Editing a minibinder against a DUF2452 domain-containing protein

The target is a DUF2452 domain-containing protein from Gammaproteobacteria.

Target sequence: MKKPDRVADNKSTMPYGDSVSAPAITKVDTTGYRQAKSKEASAKLRGRYEELQEEFRQLVATSEDTQRMYDATVNFVPIIGHTYHLYRRENGEEWVSMIAPEEFGTYYHEYIGSYRLATDSVWIRV

Starting minibinder: EPSIEEARERIEQKMQEAFQRMEEAARITDPEERRRAEEEVAALLEAIKRDMEDAMARIRRRR

All structures and outcomes described here were computed, not measured in experiments.

Our calculations indicated that M15Y, E23D, K49E and R62A together strongly disfavored complex formation. No reliable pose emerged. In the starting design, binder Met15 had rested against target Tyr49, Leu52 and Gln53, while Glu23, Lys49 and Arg62 made polar contacts with target Arg46, Glu55 and Gln67, respectively. Placing Glu49 beside the target's Glu55 may have turned attraction into repulsion.

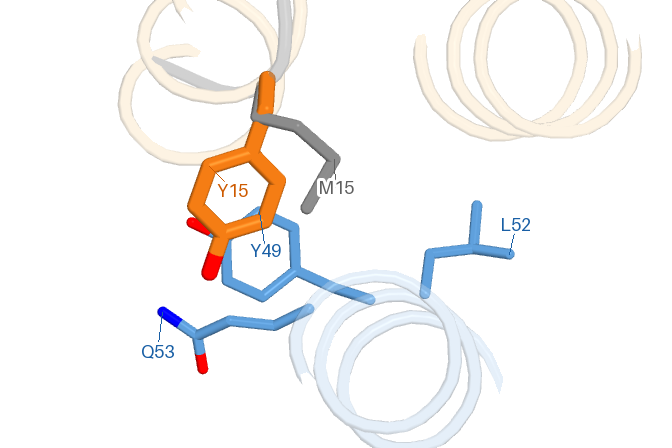
M15Y overlaid on the earlier pose near target Tyr49, Leu52 and Gln53, with the old side chain gray, the new one orange and target residues blue. These views use one predicted model apiece and draw its polar contacts as dashes; the text goes by what most predictions agree on, which may be fewer bonds.

With I4L, predicted affinity stayed about the same. Ile4, on the binder's first helix, only grazed target Ser63, and leucine found no lasting contact. Binder Arg62 also lost its hydrogen bond to target Gln67, at no apparent cost.

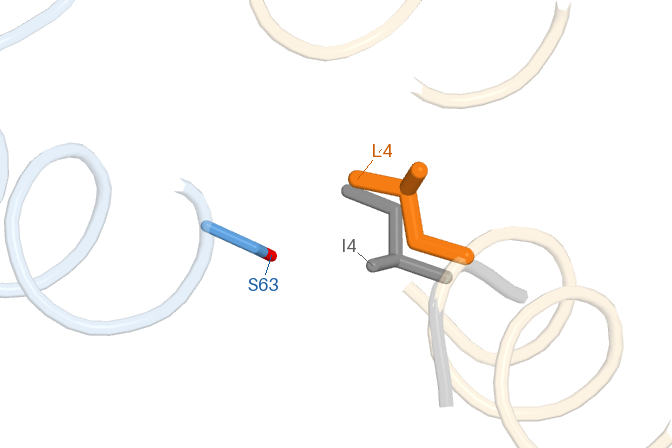
I4L near target Ser63.

The variant carrying R8M, I11L, F19E and E38R was predicted to be highly detrimental, with no dependable pose. The original side chains had lined the target helix: Arg8 at Val60 and Glu64, Ile11 at Phe56, Phe19 at Tyr49, and Glu38 at Ser42 and Leu45. The edits removed a salt-bridging group and reversed a charge, but their effects could not be separated.

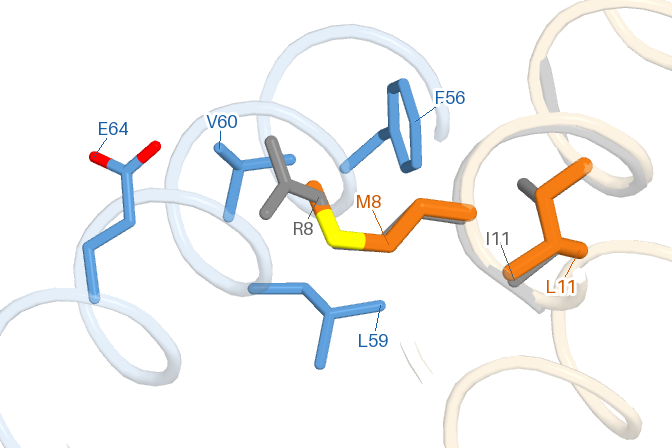
R8M and I11L overlaid on the earlier pose near target Phe56, Leu59, Val60 and Glu64.

Calculations suggested that M15L was roughly neutral toward complex formation. Leucine kept target Tyr49 and exchanged Leu52 and Gln53 for Phe56, so another hydrophobic side chain seemed able to cover this patch.

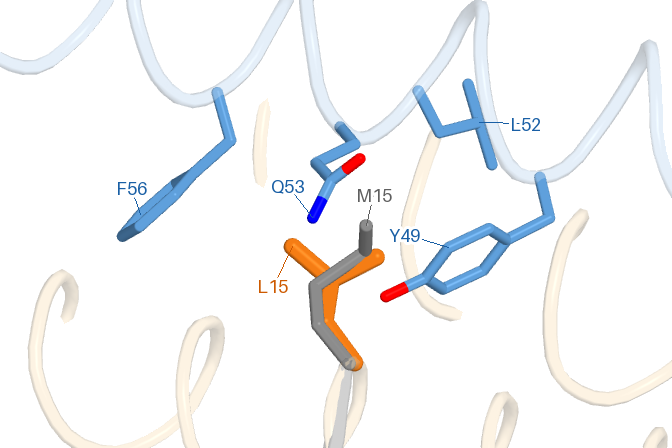
M15L with target Tyr49, Leu52, Gln53 and Phe56.

A26E left the expected affinity essentially unchanged. Where alanine had no steady partner, glutamate formed a salt bridge with target Arg46. Binder Glu23 lost its own bridge to that arginine, so one ion pair probably just replaced another.

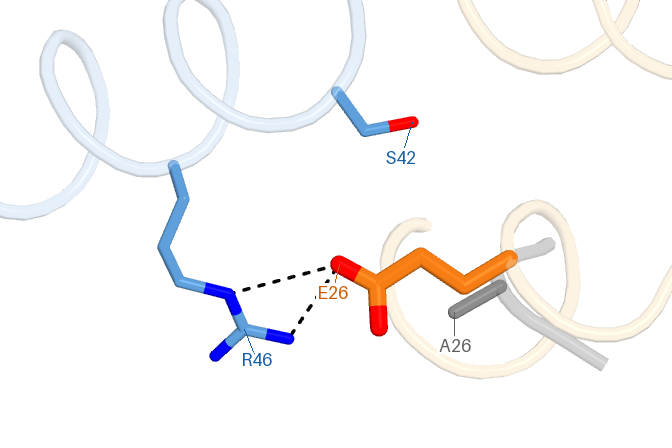
A26E near target Ser42 and Arg46.

The predicted effect of R60K was negligible. On the binder's second helix, lysine preserved both the packing and the salt bridge that arginine had made with target Asp120. Either positive side chain appeared to serve.

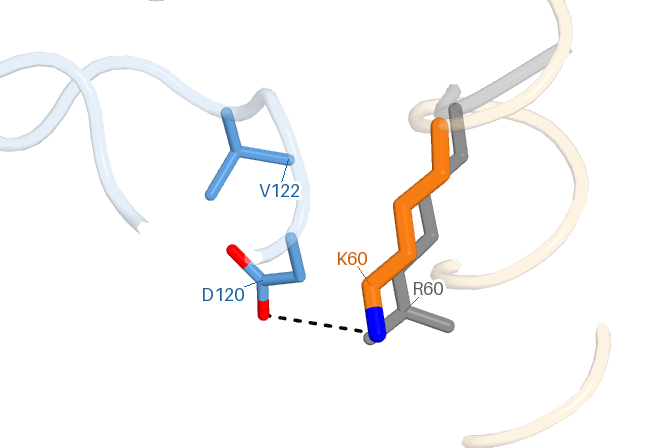
R60K near target Asp120 and Val122.

Our calculations found M22L to be about neutral. Leucine retained target Leu45 and Arg46 but let go of Tyr49, which binder Ala18 now touched, perhaps making up the difference.

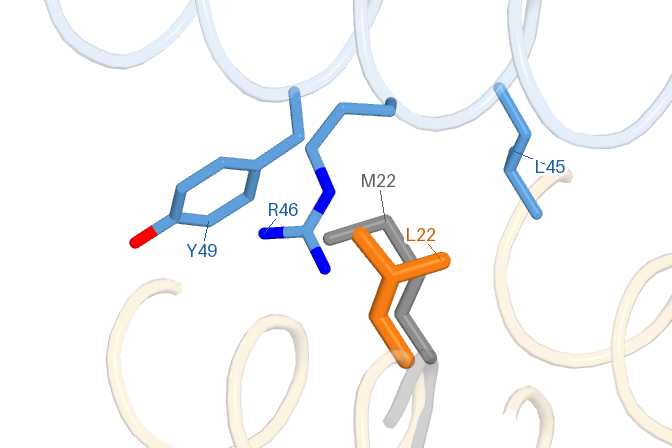
M22L with target Leu45, Arg46 and Tyr49.

With R8H, M15F, F19Y and M52I combined, modelled affinity hardly moved. His8 gave up the salt bridge to target Glu64 but lay against Phe56 and Val60. Phe15 added target Phe56 to methionine's contacts, Tyr19 stayed on Tyr49, and Ile52 held Phe56 and Leu59 while losing Leu52 and Glu55. New hydrophobic packing may have balanced the lost polar contacts.

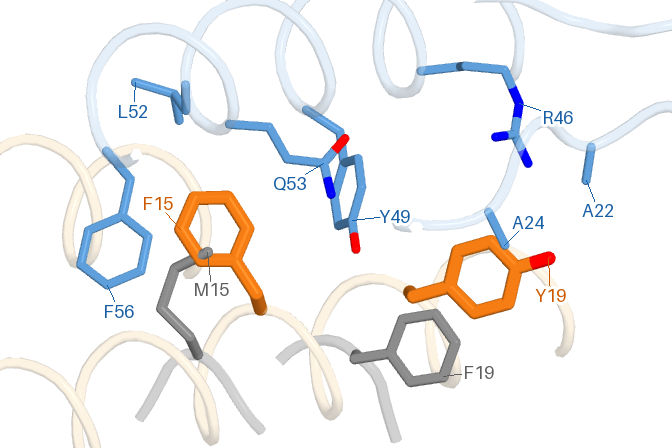
M15F and F19Y near target Arg46, Tyr49, Leu52, Gln53 and Phe56.

The combination of I11V, E23A, R34E and I59N was predicted to be detrimental. Val11 still met target Phe56, and Glu34 kept a hydrogen bond to target Ser38. However, Ala23 could not pair with target Arg46, and polar Asn59 only brushed Ser63, where isoleucine had packed against both Ser63 and Thr66. Either loss could have contributed.

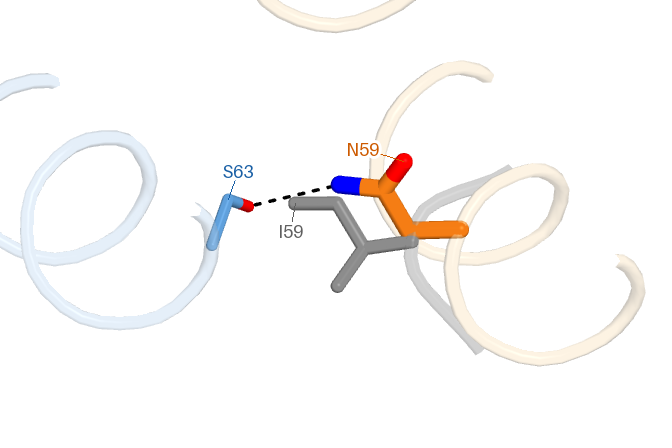
I59N near target Ser63, with the old binder overlaid on the new pose.

Calculations indicated that I4L, R8E, E38W and K49V strongly disfavored the complex. The binder adopted a different pose, with Leu4 still making no stable contact. Glu8 and Val49 lacked the original salt bridges to target Glu64 and Glu55, and bulky Trp38 lay against target Ser38, Lys39 and Ser42 without glutamate's hydrogen bond. Since I4L alone had been neutral, the other edits were likelier causes.

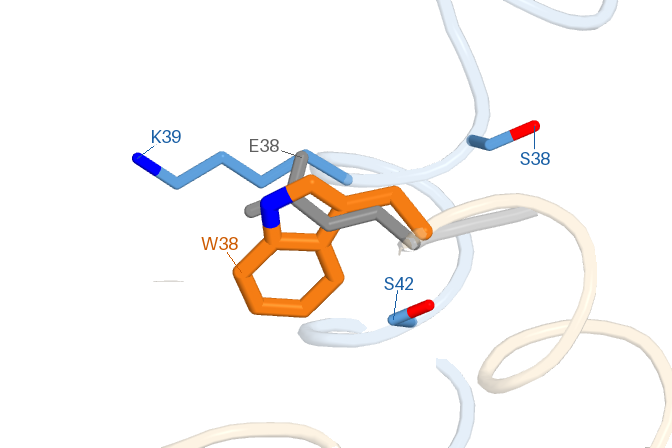
E38W with target Ser38, Lys39 and Ser42, with the old binder overlaid on the new pose.

With F19G, A26E, V41S and I59V, predicted affinity increased, and this variant replaced the starting design as the parent sequence. Gly19 made little contact with target Tyr49, but binder Ala18 now packed against that residue and the backbone of Met15 hydrogen-bonded to it. Removing the phenyl ring may have let the tyrosine settle closer to the first helix. Glu26 again took over target Arg46 from Glu23, Ser41 stayed on target Leu45, and Val59 kept target Ser63 and Thr66. No single edit could be credited, and A26E alone had been neutral.

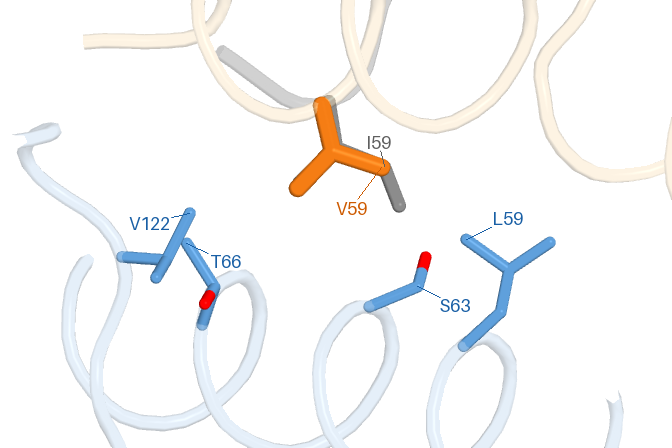
I59V near target Leu59, Ser63, Thr66 and Val122.

M52Y was predicted to weaken binding relative to this new parent sequence. Methionine had reached target Leu52, Glu55, Phe56 and Leu59. Tyrosine gained a hydrogen bond to target Gln58 but lost Leu52 and Phe56, and the pose shifted, costing binder Met56 its packing on target Leu59 and Thr62. The ring probably fitted this hydrophobic site less well than an aliphatic chain.

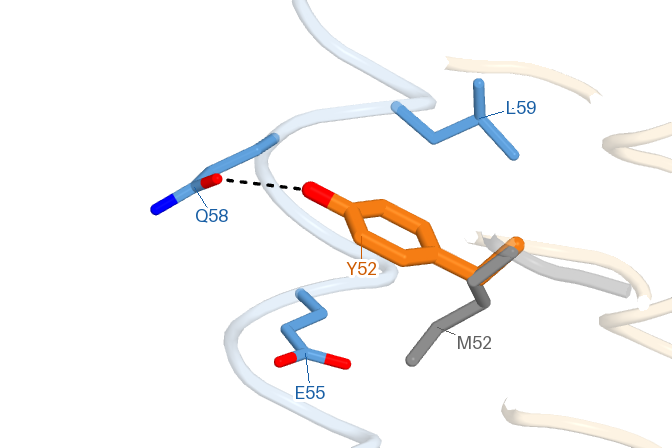
M52Y with target Glu55, Gln58 and Leu59, with the old binder overlaid on the new pose.

Our calculations showed I4L, E12D, K49F and R63E to be strongly unfavorable together. Leu4 touched target Ser63 and Asp12 remained on target Phe56. Phe49 kept target Leu52 but could not form lysine's salt bridge to Glu55, while Glu63 lost the hydrogen bond and packing that arginine had made with target Ser121. Those polar losses may have mattered, though neither was tested alone.

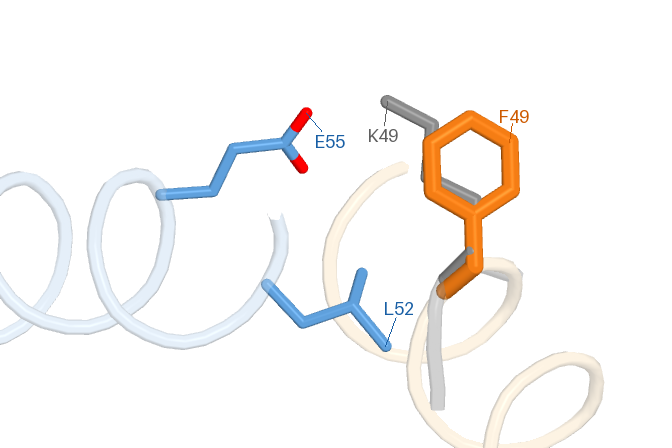
K49F near target Leu52 and Glu55, with the old binder overlaid on the new pose.

R62I raised the predicted affinity and was carried into the parent sequence. In the binder's C-terminal tail, arginine had hydrogen-bonded to and leaned on target Gln67. Isoleucine instead packed against Thr66, Gln67 and Tyr70, while binder Met56 moved from target Thr62 to Val122. Covering this partly nonpolar surface was apparently worth more than the hydrogen bond.

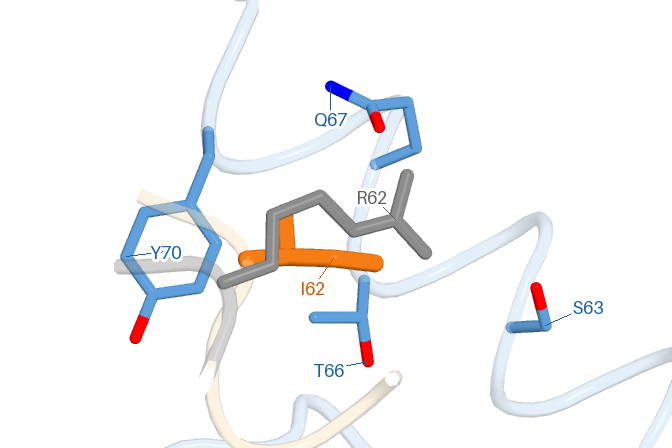
R62I near target Ser63, Thr66, Gln67 and Tyr70.

The I11F variant was predicted to be highly detrimental. Isoleucine had contacted only target Phe56, and phenylalanine also reached Leu52 and Gln53. Yet binder Glu12 and Met15 both lost Phe56, and Arg8 lost target Val60. The larger ring seemed to win its contacts by crowding out its neighbors.

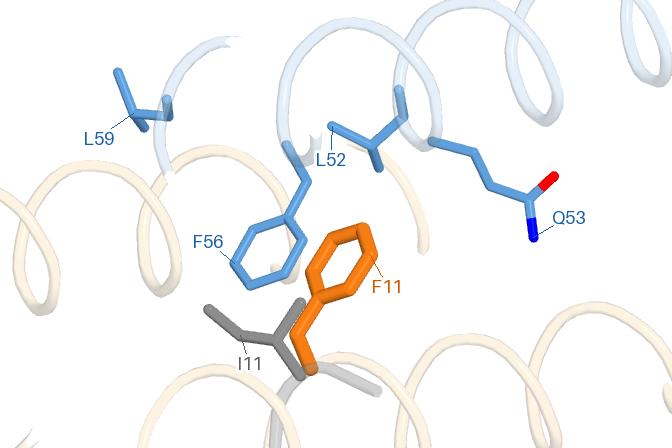
I11F near target Leu52, Gln53, Phe56 and Leu59.

Calculations indicated that A18Q, E38M, E46T and R60Y greatly disfavored complex formation. Gln18 stayed against target Tyr49, but Met38 lost the hydrogen bond to target Ser42 and the packing on Leu45. Thr46 gave up the salt bridge to target Arg48, and Tyr60 touched target Asp120 and Val122 without a charge to pair with the aspartate. Stripping these polar anchors from the second helix was a plausible cause.

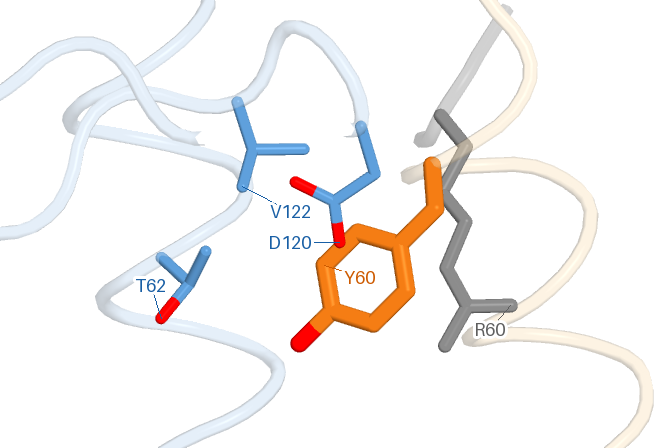
R60Y near target Thr62, Asp120 and Val122.

With M15L, L45V, E46D and R63Q, expected affinity fell. Leu15 kept most of methionine's contacts, Asp46 preserved the salt bridge to target Arg48, and Gln63 settled against target Tyr70. The clearest loss was at binder position 45, where the shorter valine held target Leu52 but no longer reached Arg48 or Tyr49. That may explain the decline, although the edit was not isolated.

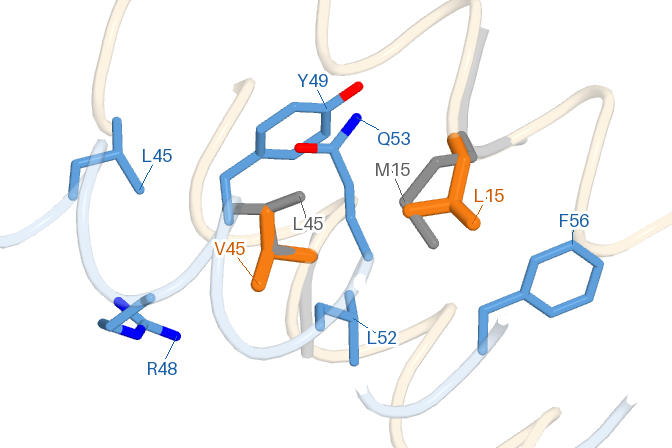
M15L and L45V near target Leu45, Arg48, Tyr49, Leu52, Gln53 and Phe56.

M22L, tried on the updated parent sequence, was predicted to make little difference and was not kept. This time leucine matched methionine's contacts with target Leu45, Arg46 and Tyr49, while binder Ser41 slipped off target Leu45. Either hydrophobic side chain seemed adequate.

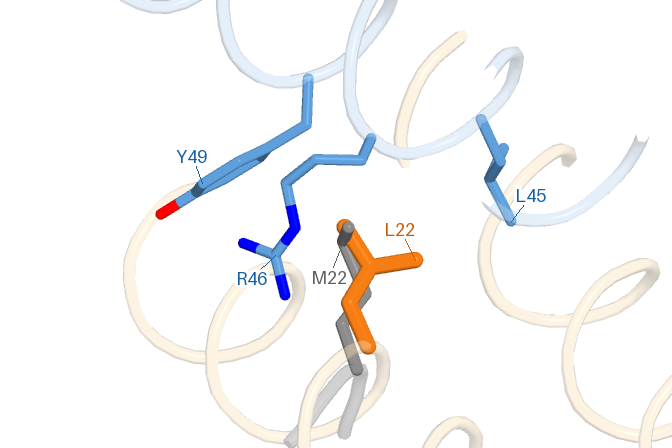
M22L beside target Leu45, Arg46 and Tyr49.

The best design carried F19G, A26E, V41S, I59V and R62I. It was predicted to bind far better than the starting design, with a confidently modelled interface.

Final minibinder: EPSIEEARERIEQKMQEAGQRMEEAERITDPEERRRAEEESAALLEAIKRDMEDAMARVRRIR

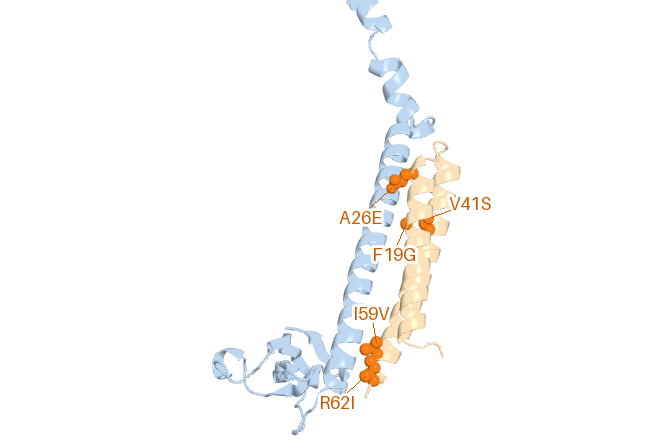
The final complex, with the target pale blue, the binder pale orange and side chains that differ from the start shown as orange spheres.

For this target, the predictions favor hydrophobic coverage of the helix face formed by Leu45, Tyr49, Leu52, Phe56 and Leu59. The binder supplied it with Ile11, Met15, Met22, Leu45, Met52 and Met56, with leucine an acceptable substitute at 15 or 22. They also favor isoleucine at binder position 62, against target Thr66, Gln67 and Tyr70. Small residues at 18 and 19 beside target Tyr49, and a branched aliphatic residue at 59, appear suitable, though that evidence came from combined edits.

Around this core, the predictions favor complementary charges: binder Glu23 or Glu26 for target Arg46, Glu46 for Arg48, Lys49 for Glu55, and arginine or lysine at 60 for Asp120, along with Glu38 hydrogen-bonded to target Ser42. They argue against phenylalanine at binder position 11 and tyrosine at 52. Shortening binder Leu45 or replacing Glu38 or Lys49 also looks risky, since every variant that did so was predicted to bind less well, though always alongside other edits.